Client: My target is a transcription factor domain-containing protein from Penicillium, possibly just one domain of it. How does my 78-residue minibinder sit on it?

Target sequence: MESDSQSSSLLEKRDRSSFYAPREVPLMVQSMIVIGLWASGEQASQSAAKDLHNKLDAAIREQTEKWDASDYEVSSSCRWPLATFQAILLHIIFSCMVESQHNSDFELKVSVTPKTTELFAALVRSCRKLGLFYYPNILAQYRDTGDEALALLFIEETKRFNLSLYKLGRKLSLTSVGTHTLDWRVTTNDLQFPMPKGRILWDAATRSEWDRAVPVGSIGPELNETVENTWMSRSAELLEYI

Starting design: MSEFLREFLSLAKKYIKSDDDDGGGDLAEIYKILRELLERSSDSDSDFFDYELVIDIVDSFIYRYKRRAETDKKKKKK

Predicted complex (target, then binder):
């Protein structure tokens, strides 16, 4: 077996019931490259970042059938393309940043183009259609994962993505002057899941640390009335800290 | 600075060019350098470029990807 390229493909393909689709990782890396080039501060690198960003924008819009669920019946059999959604969100954040600097002069306080806000709205609608914001769906998405520790991490990752989506939407709502369709952003009423746990899950080095962080086998939050009382949509003070 | 950028691009190109057998090692290093670049370039003038927001997105992805790669190595008997 030459090269471990097939082993890396096996990583993704052995996980066809897994957390990531094969092409999600390259898009995420490319979005990270754009940000890194920009963060370097050098003019040539920032110009390259914009060039790469433009190519990614075309690719993202051309491949909507791979990530945009707004026109499909929700299919329950496939895992959510969360890494693709994360990459698109990073892409949108970069768009907003670049556009805000370009429009910071004497023009309107609107710093973001309709093209960018339409892409953001499409991402939100796809996530809402898939049910990403509703805790029972999040739990059900990973219920059959053979690795409880990984399933719990993915659940927390989903919560954190949803919060990031909410935070960007809130920022856009404060600066946008254009009209939006209903449900164009995540609102507090959408956040139907408990606050993400701290970094204990991310930093656990041993199984006993894992066991202390989150009880193994905790299933069915709709069967536990206290869980709904802990949803962010049900607690205004939790929203102050995000 | 440009040294960080050069290392970042080298690792990213290697990873994208179907260096898929690396698991999470190179990707974790790419993130480490990105985080250093972001921390040094923090810009208070941009309301949308929230470095903590970007880091939250990337950090959760990288950590989960590393744990996935470790799990797959344990299953490598097959």
């Amino acid at each position: 077996m030459e090269s471990d390229s097939q082993s890396s493909s096996l990583l993704e393909k052995r996980d066809r019931s897994s957390f990531y689709a094969p092409r999600e990782v390259p898009l995420m890396v490319q979005s990270m490259i754009v940000i890194g080039l920009w963060a370097s501060g050098e003019q040539a690198s920032q110009s390259a970042a914009k060039d790469l960003h433009n190519k990614l924008d075309a690719a993202i819009r051309e491949q909507t059938e791979k990530w945009d669920a707004s026109d499909y019946e929700v299919s329950s059999s496939c895992r959510w393309p969360l890494a693709t959604f994360q990459a698109i969100l990073l892409h949108i954040i970069f768009s907003c940043m670049v556009e805000s600097q370009h429009n910071s002069d004497f023009e309107l306080k609107v710093s973001v183009t309709p093209k960018t806000t339409e892409l953001f709205a499409a991402l939100v609608r796809s996530c809402r259609k898939l049910g990403l914001f509703y805790y029972p769906n999040i739990l059900a998405q990973y219920r059959d994962t053979g690795d409880e520790a990984l399933a719990l991490l993915f659940i927390e990752e989903t919560k954190r993505f949803n919060l990031s989506l909410y935070k960007l939407g809130r920022k856009l709502s404060l600066t946008s002057v254009g009209t939006h369709t209903l449900d164009w952003r995540v609102t507090t009423n959408d956040l139907q899941f408990p606050m993400p746990k701290g970094r204990i899950l991310w930093d656990a080095a041993t199984r006993s640390e894992w066991d202390r962080a989150v009880p193994v086998g905790s299933i069915g939050p709709e069967l536990n009335e206290t869980v709904e009382n802990t949803w962010m949509s049900r607690s205004a003070e939790l929203l102050e800290y995000i | 600075m440009s040294e960080f950028l050069r290392e970042f691009l080298s690792l990213a190109k290697k990873y994208i060019k179907s260096d898929d057998d690396d698991g999470g090692g190179d990707l974790a290093e790419i993130y480490k350098i990105l985080r250093e670049l972001l921390e040094r370039s923090s810009d208070s003038d941009s309301d949308f470029f929230d470095y903590e927001l970007v880091i939250d997105i990337v950090d959760s992805f990288i950590y989960r990807y590393k744990r996935r790669a470790e799990t797959d190595k344990k299953k490598k008997k097959k």

Consultant: All structures and binding effects here are predictions, with no binder made or tested. The binder's first two helices lie against the target's helical stretch around Val29 to Ser40. A loop carrying Phe48 and Phe49 meets target Cys96, Met97 and their neighbours, and the third helix reaches across target Ile93, Glu157 and Trp202. This design is the parent sequence until a candidate beats it.

Client: With the swap L27E, would the complex be more or less stable?

Consultant: Less stable, by prediction. Binder Leu27, in the second helix, only grazes target Val29. Glutamate lands against target Glu24, and the pose shifts. Repulsion between the two negative charges is a likely cause. The leucine stays.

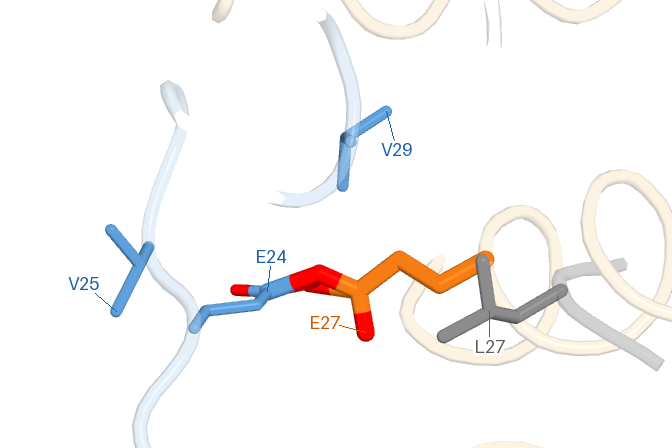
L27E near target Glu24, Val25 and Val29, with the old side chain gray, the new one orange and target residues blue. Dashes in these pictures mark polar contacts in a single prediction; the discussion ignores those that don't recur across predictions.

Client: Does D21H favour or disfavour binding?

Consultant: Neither, in the model. At this binder loop position, neither aspartate nor histidine makes lasting contact with the target, which may be why it matters so little here. The parent sequence keeps Asp21.

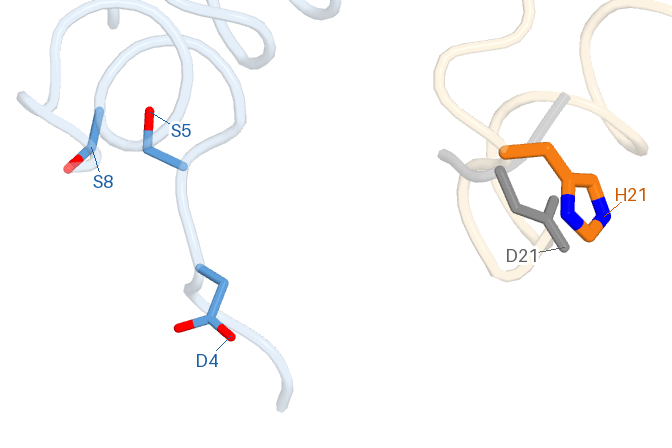
D21H with target Asp4, Ser5 and Ser8.

Client: What consequence does L53K have?

Consultant: Predicted binding becomes much weaker. Binder Leu53, in the third helix, rests against target Ile93, Ser164 and Lys167. With lysine, the binder cannot be placed reliably, so its new contacts are unknown. Plausibly, a positive charge is unwelcome between a hydrophobic side chain and another lysine. Leu53 stays.

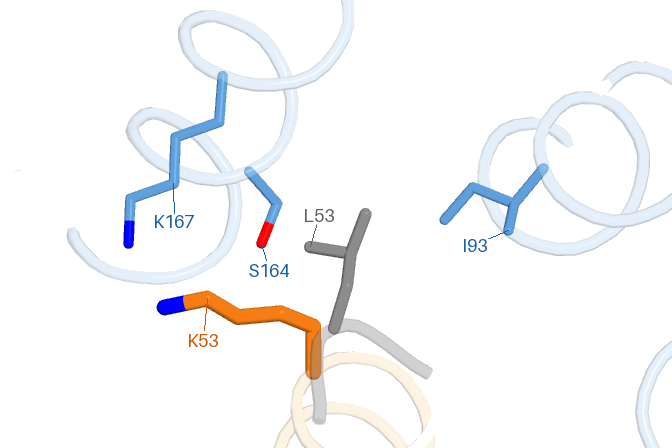
L53K with target Ile93, Ser164 and Lys167.

Client: Your verdict on F8I: tighter, looser or the same?

Consultant: Looser, as modelled. Binder Phe8, in the first helix, covers target Ile33 and Gly36, while isoleucine reaches only Ile33. The pose moves, and neighbouring Leu9 loses target Leu37. The smaller, branched side chain probably cannot span the same surface, so Phe8 is kept.

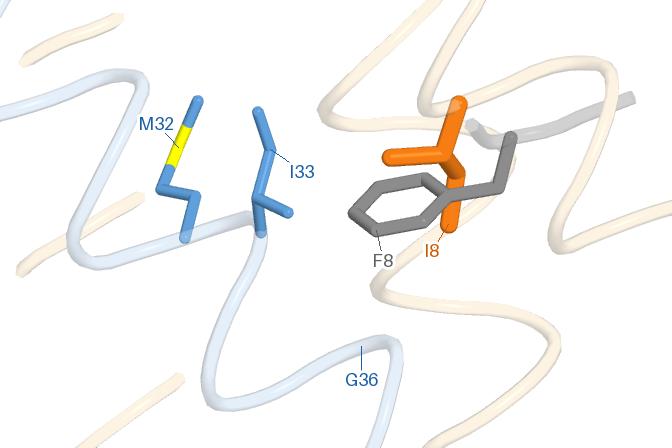
F8I with target Met32, Ile33 and Gly36.

Client: Does L34F leave binding better or worse than in the parent sequence?

Consultant: Much better, according to the prediction. Binder Leu34, in the second helix, touches target Met32 and Ile35. Phenylalanine keeps both and extends to Gly36, which binder Phe8 gives up. Glycine has no side chain, so it may leave a hollow that the broad ring fills well. This candidate becomes the parent sequence.

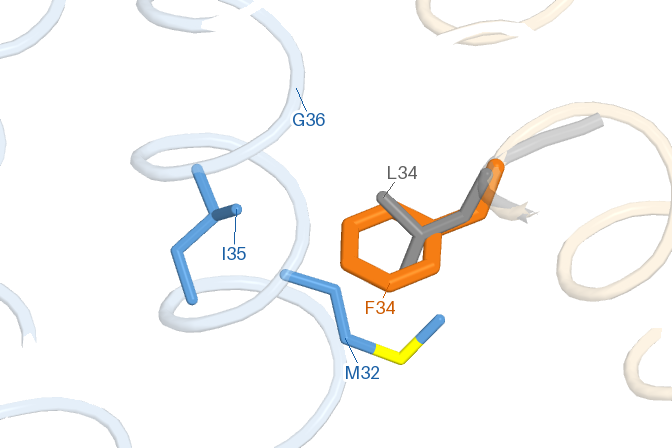
L34F with target Met32, Ile35 and Gly36.

Client: If L38G goes in, is the complex more or less stable?

Consultant: It is expected to be far less stable. Binder Leu38, one helical turn beyond Phe34, leans on target Ile35, whereas glycine merely brushes Ala39. Losing that hydrophobic contact probably hurts, and glycine's flexibility may also loosen the helix. Leu38 remains.

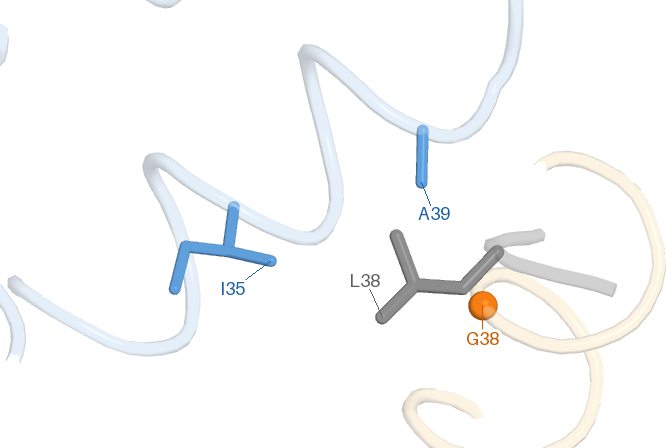
L38G with target Ile35 and Ala39.

Client: Would F61K favour or disfavour binding?

Consultant: It is predicted to favour binding. Binder Phe61, in the third helix, sits against target Val25, Met28 and Ala83. With lysine the pose shifts, and the side chain forms salt bridges with target Glu24 and Glu157 and a hydrogen bond to Gln86. Lysine seems to fit a polar site that the ring leaves unused. The parent sequence now carries L34F/F61K.

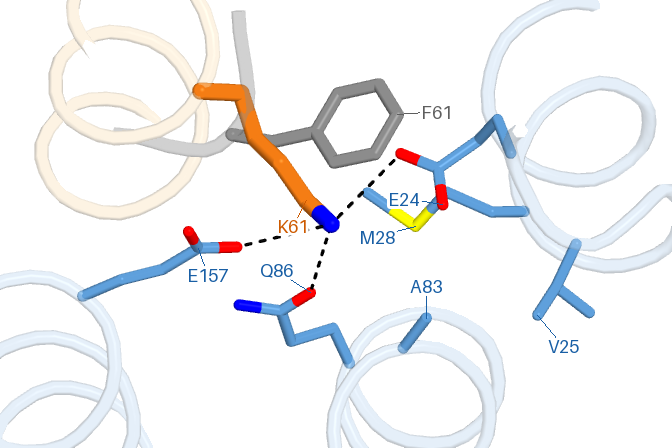
F61K with target Glu24, Val25, Met28, Ala83, Gln86 and Glu157.

Client: What does R67Y do to binding?

Consultant: Computed binding is essentially unchanged. Binder Arg67, further along the third helix, forms a salt bridge with target Asp147 and lies against Leu150 and Leu153. Tyrosine keeps both leucines, hydrogen-bonds to Asp147 and adds Ala149. The extra packing may offset the lost charge pair. Arg67 stays.

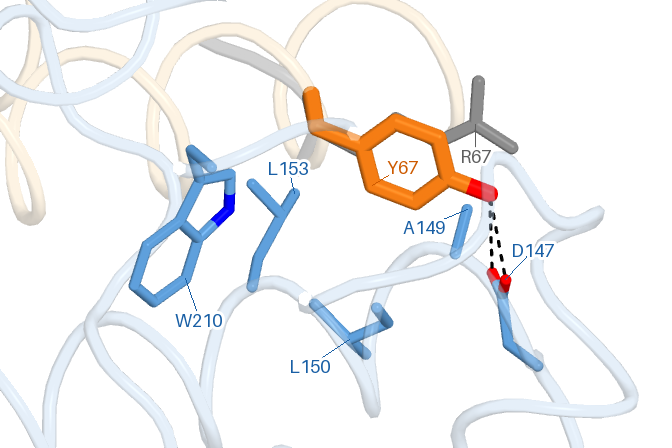
R67Y with target Asp147, Ala149, Leu150, Leu153 and Trp210.

Client: Is F34N tighter, looser or the same?

Consultant: Far looser, the model says. Asparagine loses the ring's contacts with target Met32 and Ile35 and touches Leu37 instead, in a shifted pose. A small polar amide seems a poor cover for this hydrophobic patch. Phe34 is retained.

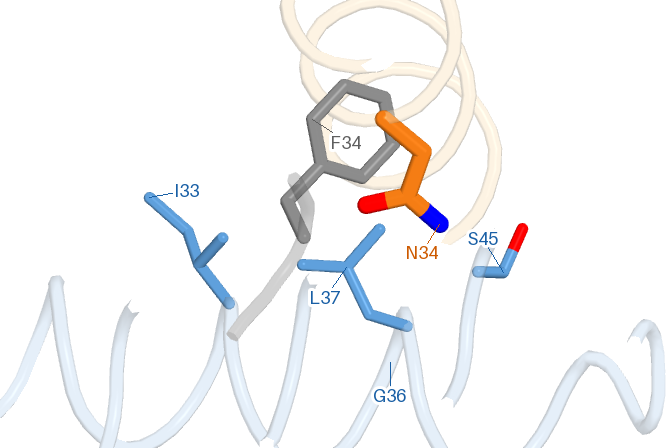
F34N with target Ile33, Gly36, Leu37 and Ser45, the old binder laid onto the new pose.

Client: Is F49Y better or worse than the parent sequence?

Consultant: Neither; predicted binding looks about equal. In the binder's loop, Phe49 nestles among target Cys96, Met97, Ser100, Val112, Leu168, Lys171 and Leu172. Tyrosine preserves all of that and hydrogen-bonds to Thr175. The shared ring probably does the work, with the new bond only repaying the hydroxyl's loss of water. Phe49 stays.

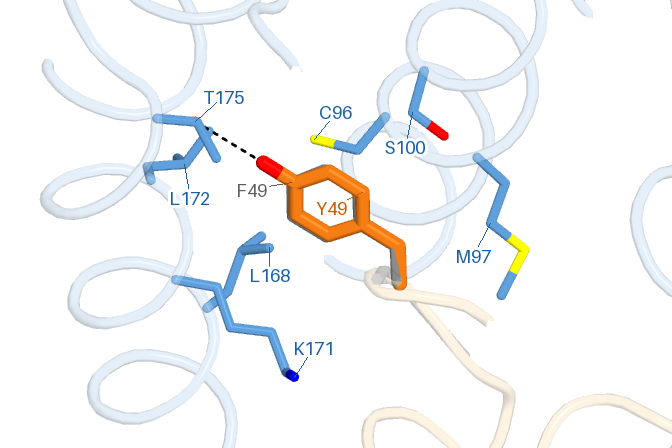
F49Y with target Cys96, Met97, Ser100, Leu168, Lys171, Leu172 and Thr175.

Client: Would A12E make the complex more or less stable?

Consultant: Much less stable, by prediction. Binder Ala12, in the first helix, sits against target Ile33. Glutamate keeps that contact, adds Val29 and hydrogen-bonds to Gln30, but binder Leu5 and Leu9 lose target Ser40 and Leu37, respectively. A longer, charged side chain probably crowds this hydrophobic seam. The alanine is kept.

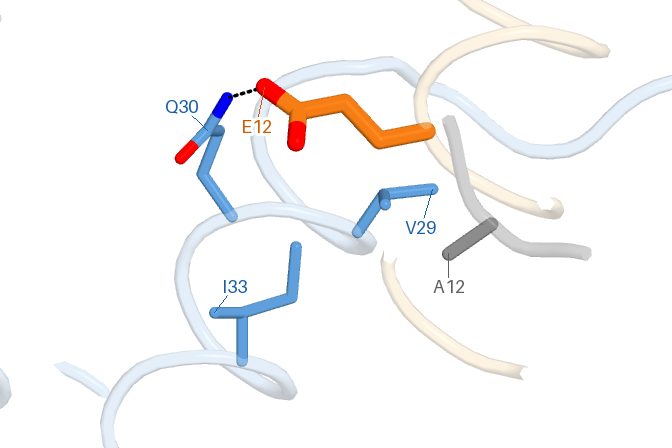
A12E with target Val29, Gln30 and Ile33, the old binder laid onto the new pose.

Client: Does F34R favour or disfavour binding?

Consultant: In the model it strongly disfavours binding. Phenylalanine covers target Met32 and Ile35, while arginine yields no trustworthy arrangement to inspect. Together with the leucine and asparagine results, this suggests the site needs hydrophobic character as well as size. Phe34 stays.

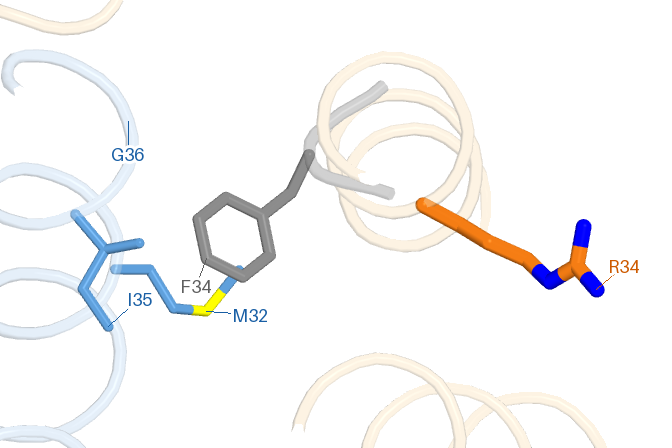
F34R with target Met32, Ile35 and Gly36, the variant laid onto the earlier design's pose.

Client: What follows from L37Y?

Consultant: Binding is expected to weaken. Binder Leu37, in the second helix, touches target Gly36. Tyrosine adds Ala39 and hydrogen-bonds to the backbone of Gly36 and Ser40, yet binder Leu5 loses target Leu37 and Ser40. The larger ring may gain its contacts at the first helix's expense. The swap is dropped.

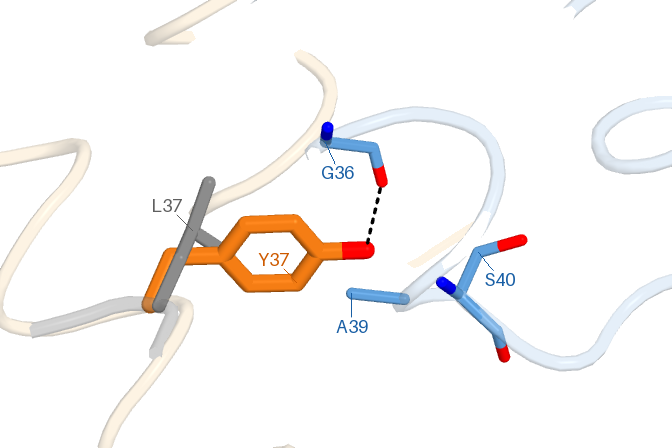
L37Y with target Gly36, Ala39 and Ser40.

Client: And K61R: tighter, looser or the same?

Consultant: Far looser, as computed. Arginine keeps lysine's salt bridges to target Glu24 and Glu157 and its hydrogen bond to Gln86, though it no longer packs against Glu157. Elsewhere, binder Arg35 comes near target Arg199, a like charge. The bulkier head group may fit poorly, but the contacts don't fully explain so large a drop. Lys61 remains.

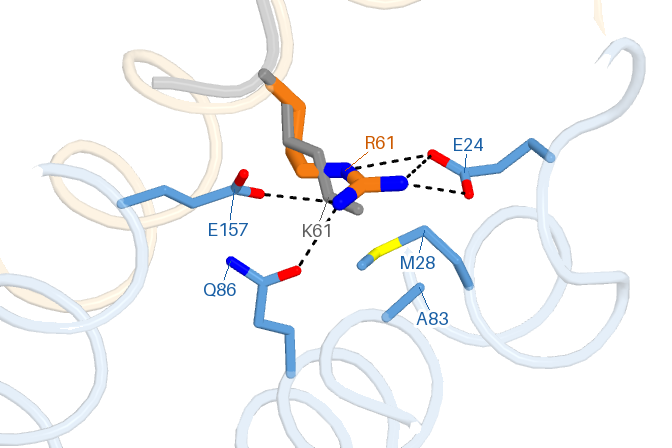
K61R with target Glu24, Met28, Ala83, Gln86 and Glu157.

Client: Does D21L leave binding better or worse?

Consultant: Worse, in the prediction. In the current parent sequence, binder Asp21 touches target Pro22. Leucine makes no persistent contact, and neighbouring Asp20 loses its backbone hydrogen bond to target Arg23. This loop may prefer a polar residue, although histidine's neutral result comes from a different parent sequence. Asp21 stays.

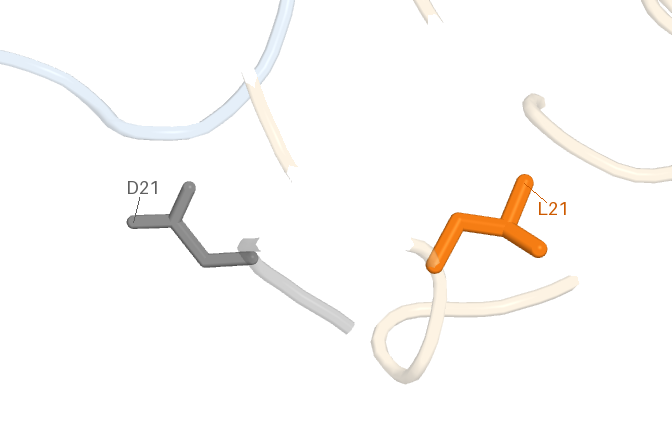
D21L, the old binder laid onto the new pose, with no target residue close enough to draw.

Client: With E70Q, is the complex more or less stable?

Consultant: About equally stable, as modelled. Binder Glu70, late in the third helix, has no sustained contact with the target, nor does glutamine, so its charge appears to matter little. Glu70 is kept.

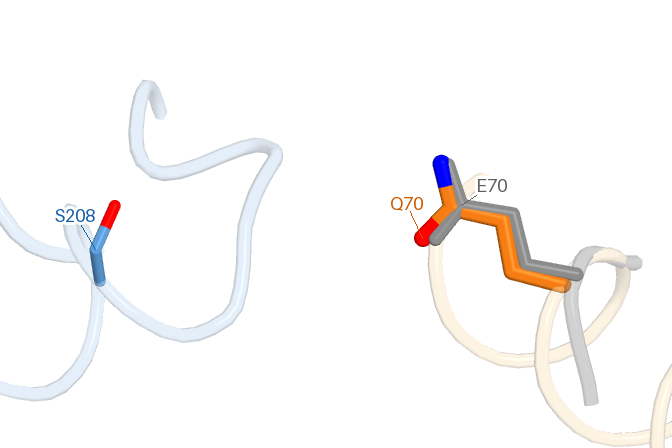
E70Q with target Ser208.

Client: Which design comes out best overall?

Consultant: The one carrying L34F/F61K. It is predicted to bind far better than the starting design, and its interface is modelled with confidence.

Final design: MSEFLREFLSLAKKYIKSDDDDGGGDLAEIYKIFRELLERSSDSDSDFFDYELVIDIVDSKIYRYKRRAETDKKKKKK

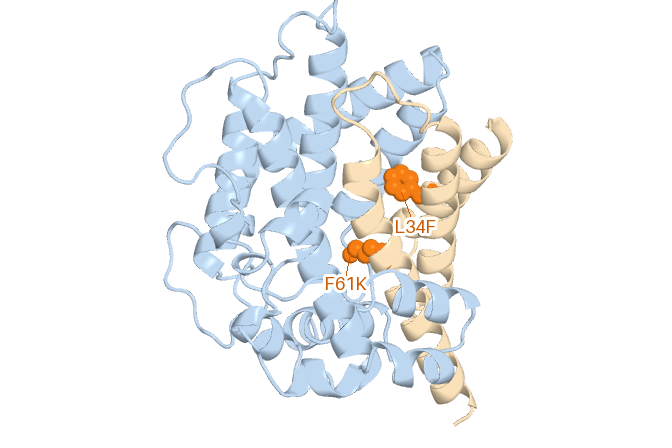
The whole final complex, with the target pale blue, the binder pale orange and the side chains changed by L34F/F61K as orange spheres.

Client: So what does this target want from a binder?

Consultant: The predictions favour close hydrophobic cover of the target helix bearing Met32, Ile33, Ile35 and Gly36. On the binder, that means phenylalanine at 34 and 8, leucine at 37 and 38, and a small alanine at 12. They also favour leucine at 53 against target Ile93, and lysine specifically at 61, between target Glu24 and Glu157. Binder position 49 accepts phenylalanine or tyrosine, 67 accepts arginine or tyrosine, and 70 can lose its charge.

They argue against charged or polar side chains at binder positions 12, 34 and 53, glycine at 38, glutamate at 27 beside target Glu24, and leucine at 21. Even similar residues need care, as arginine at 61 shows. A new hydrogen bond is no guarantee either: those at 12 and 37 come with lost packing nearby and weaker predicted binding.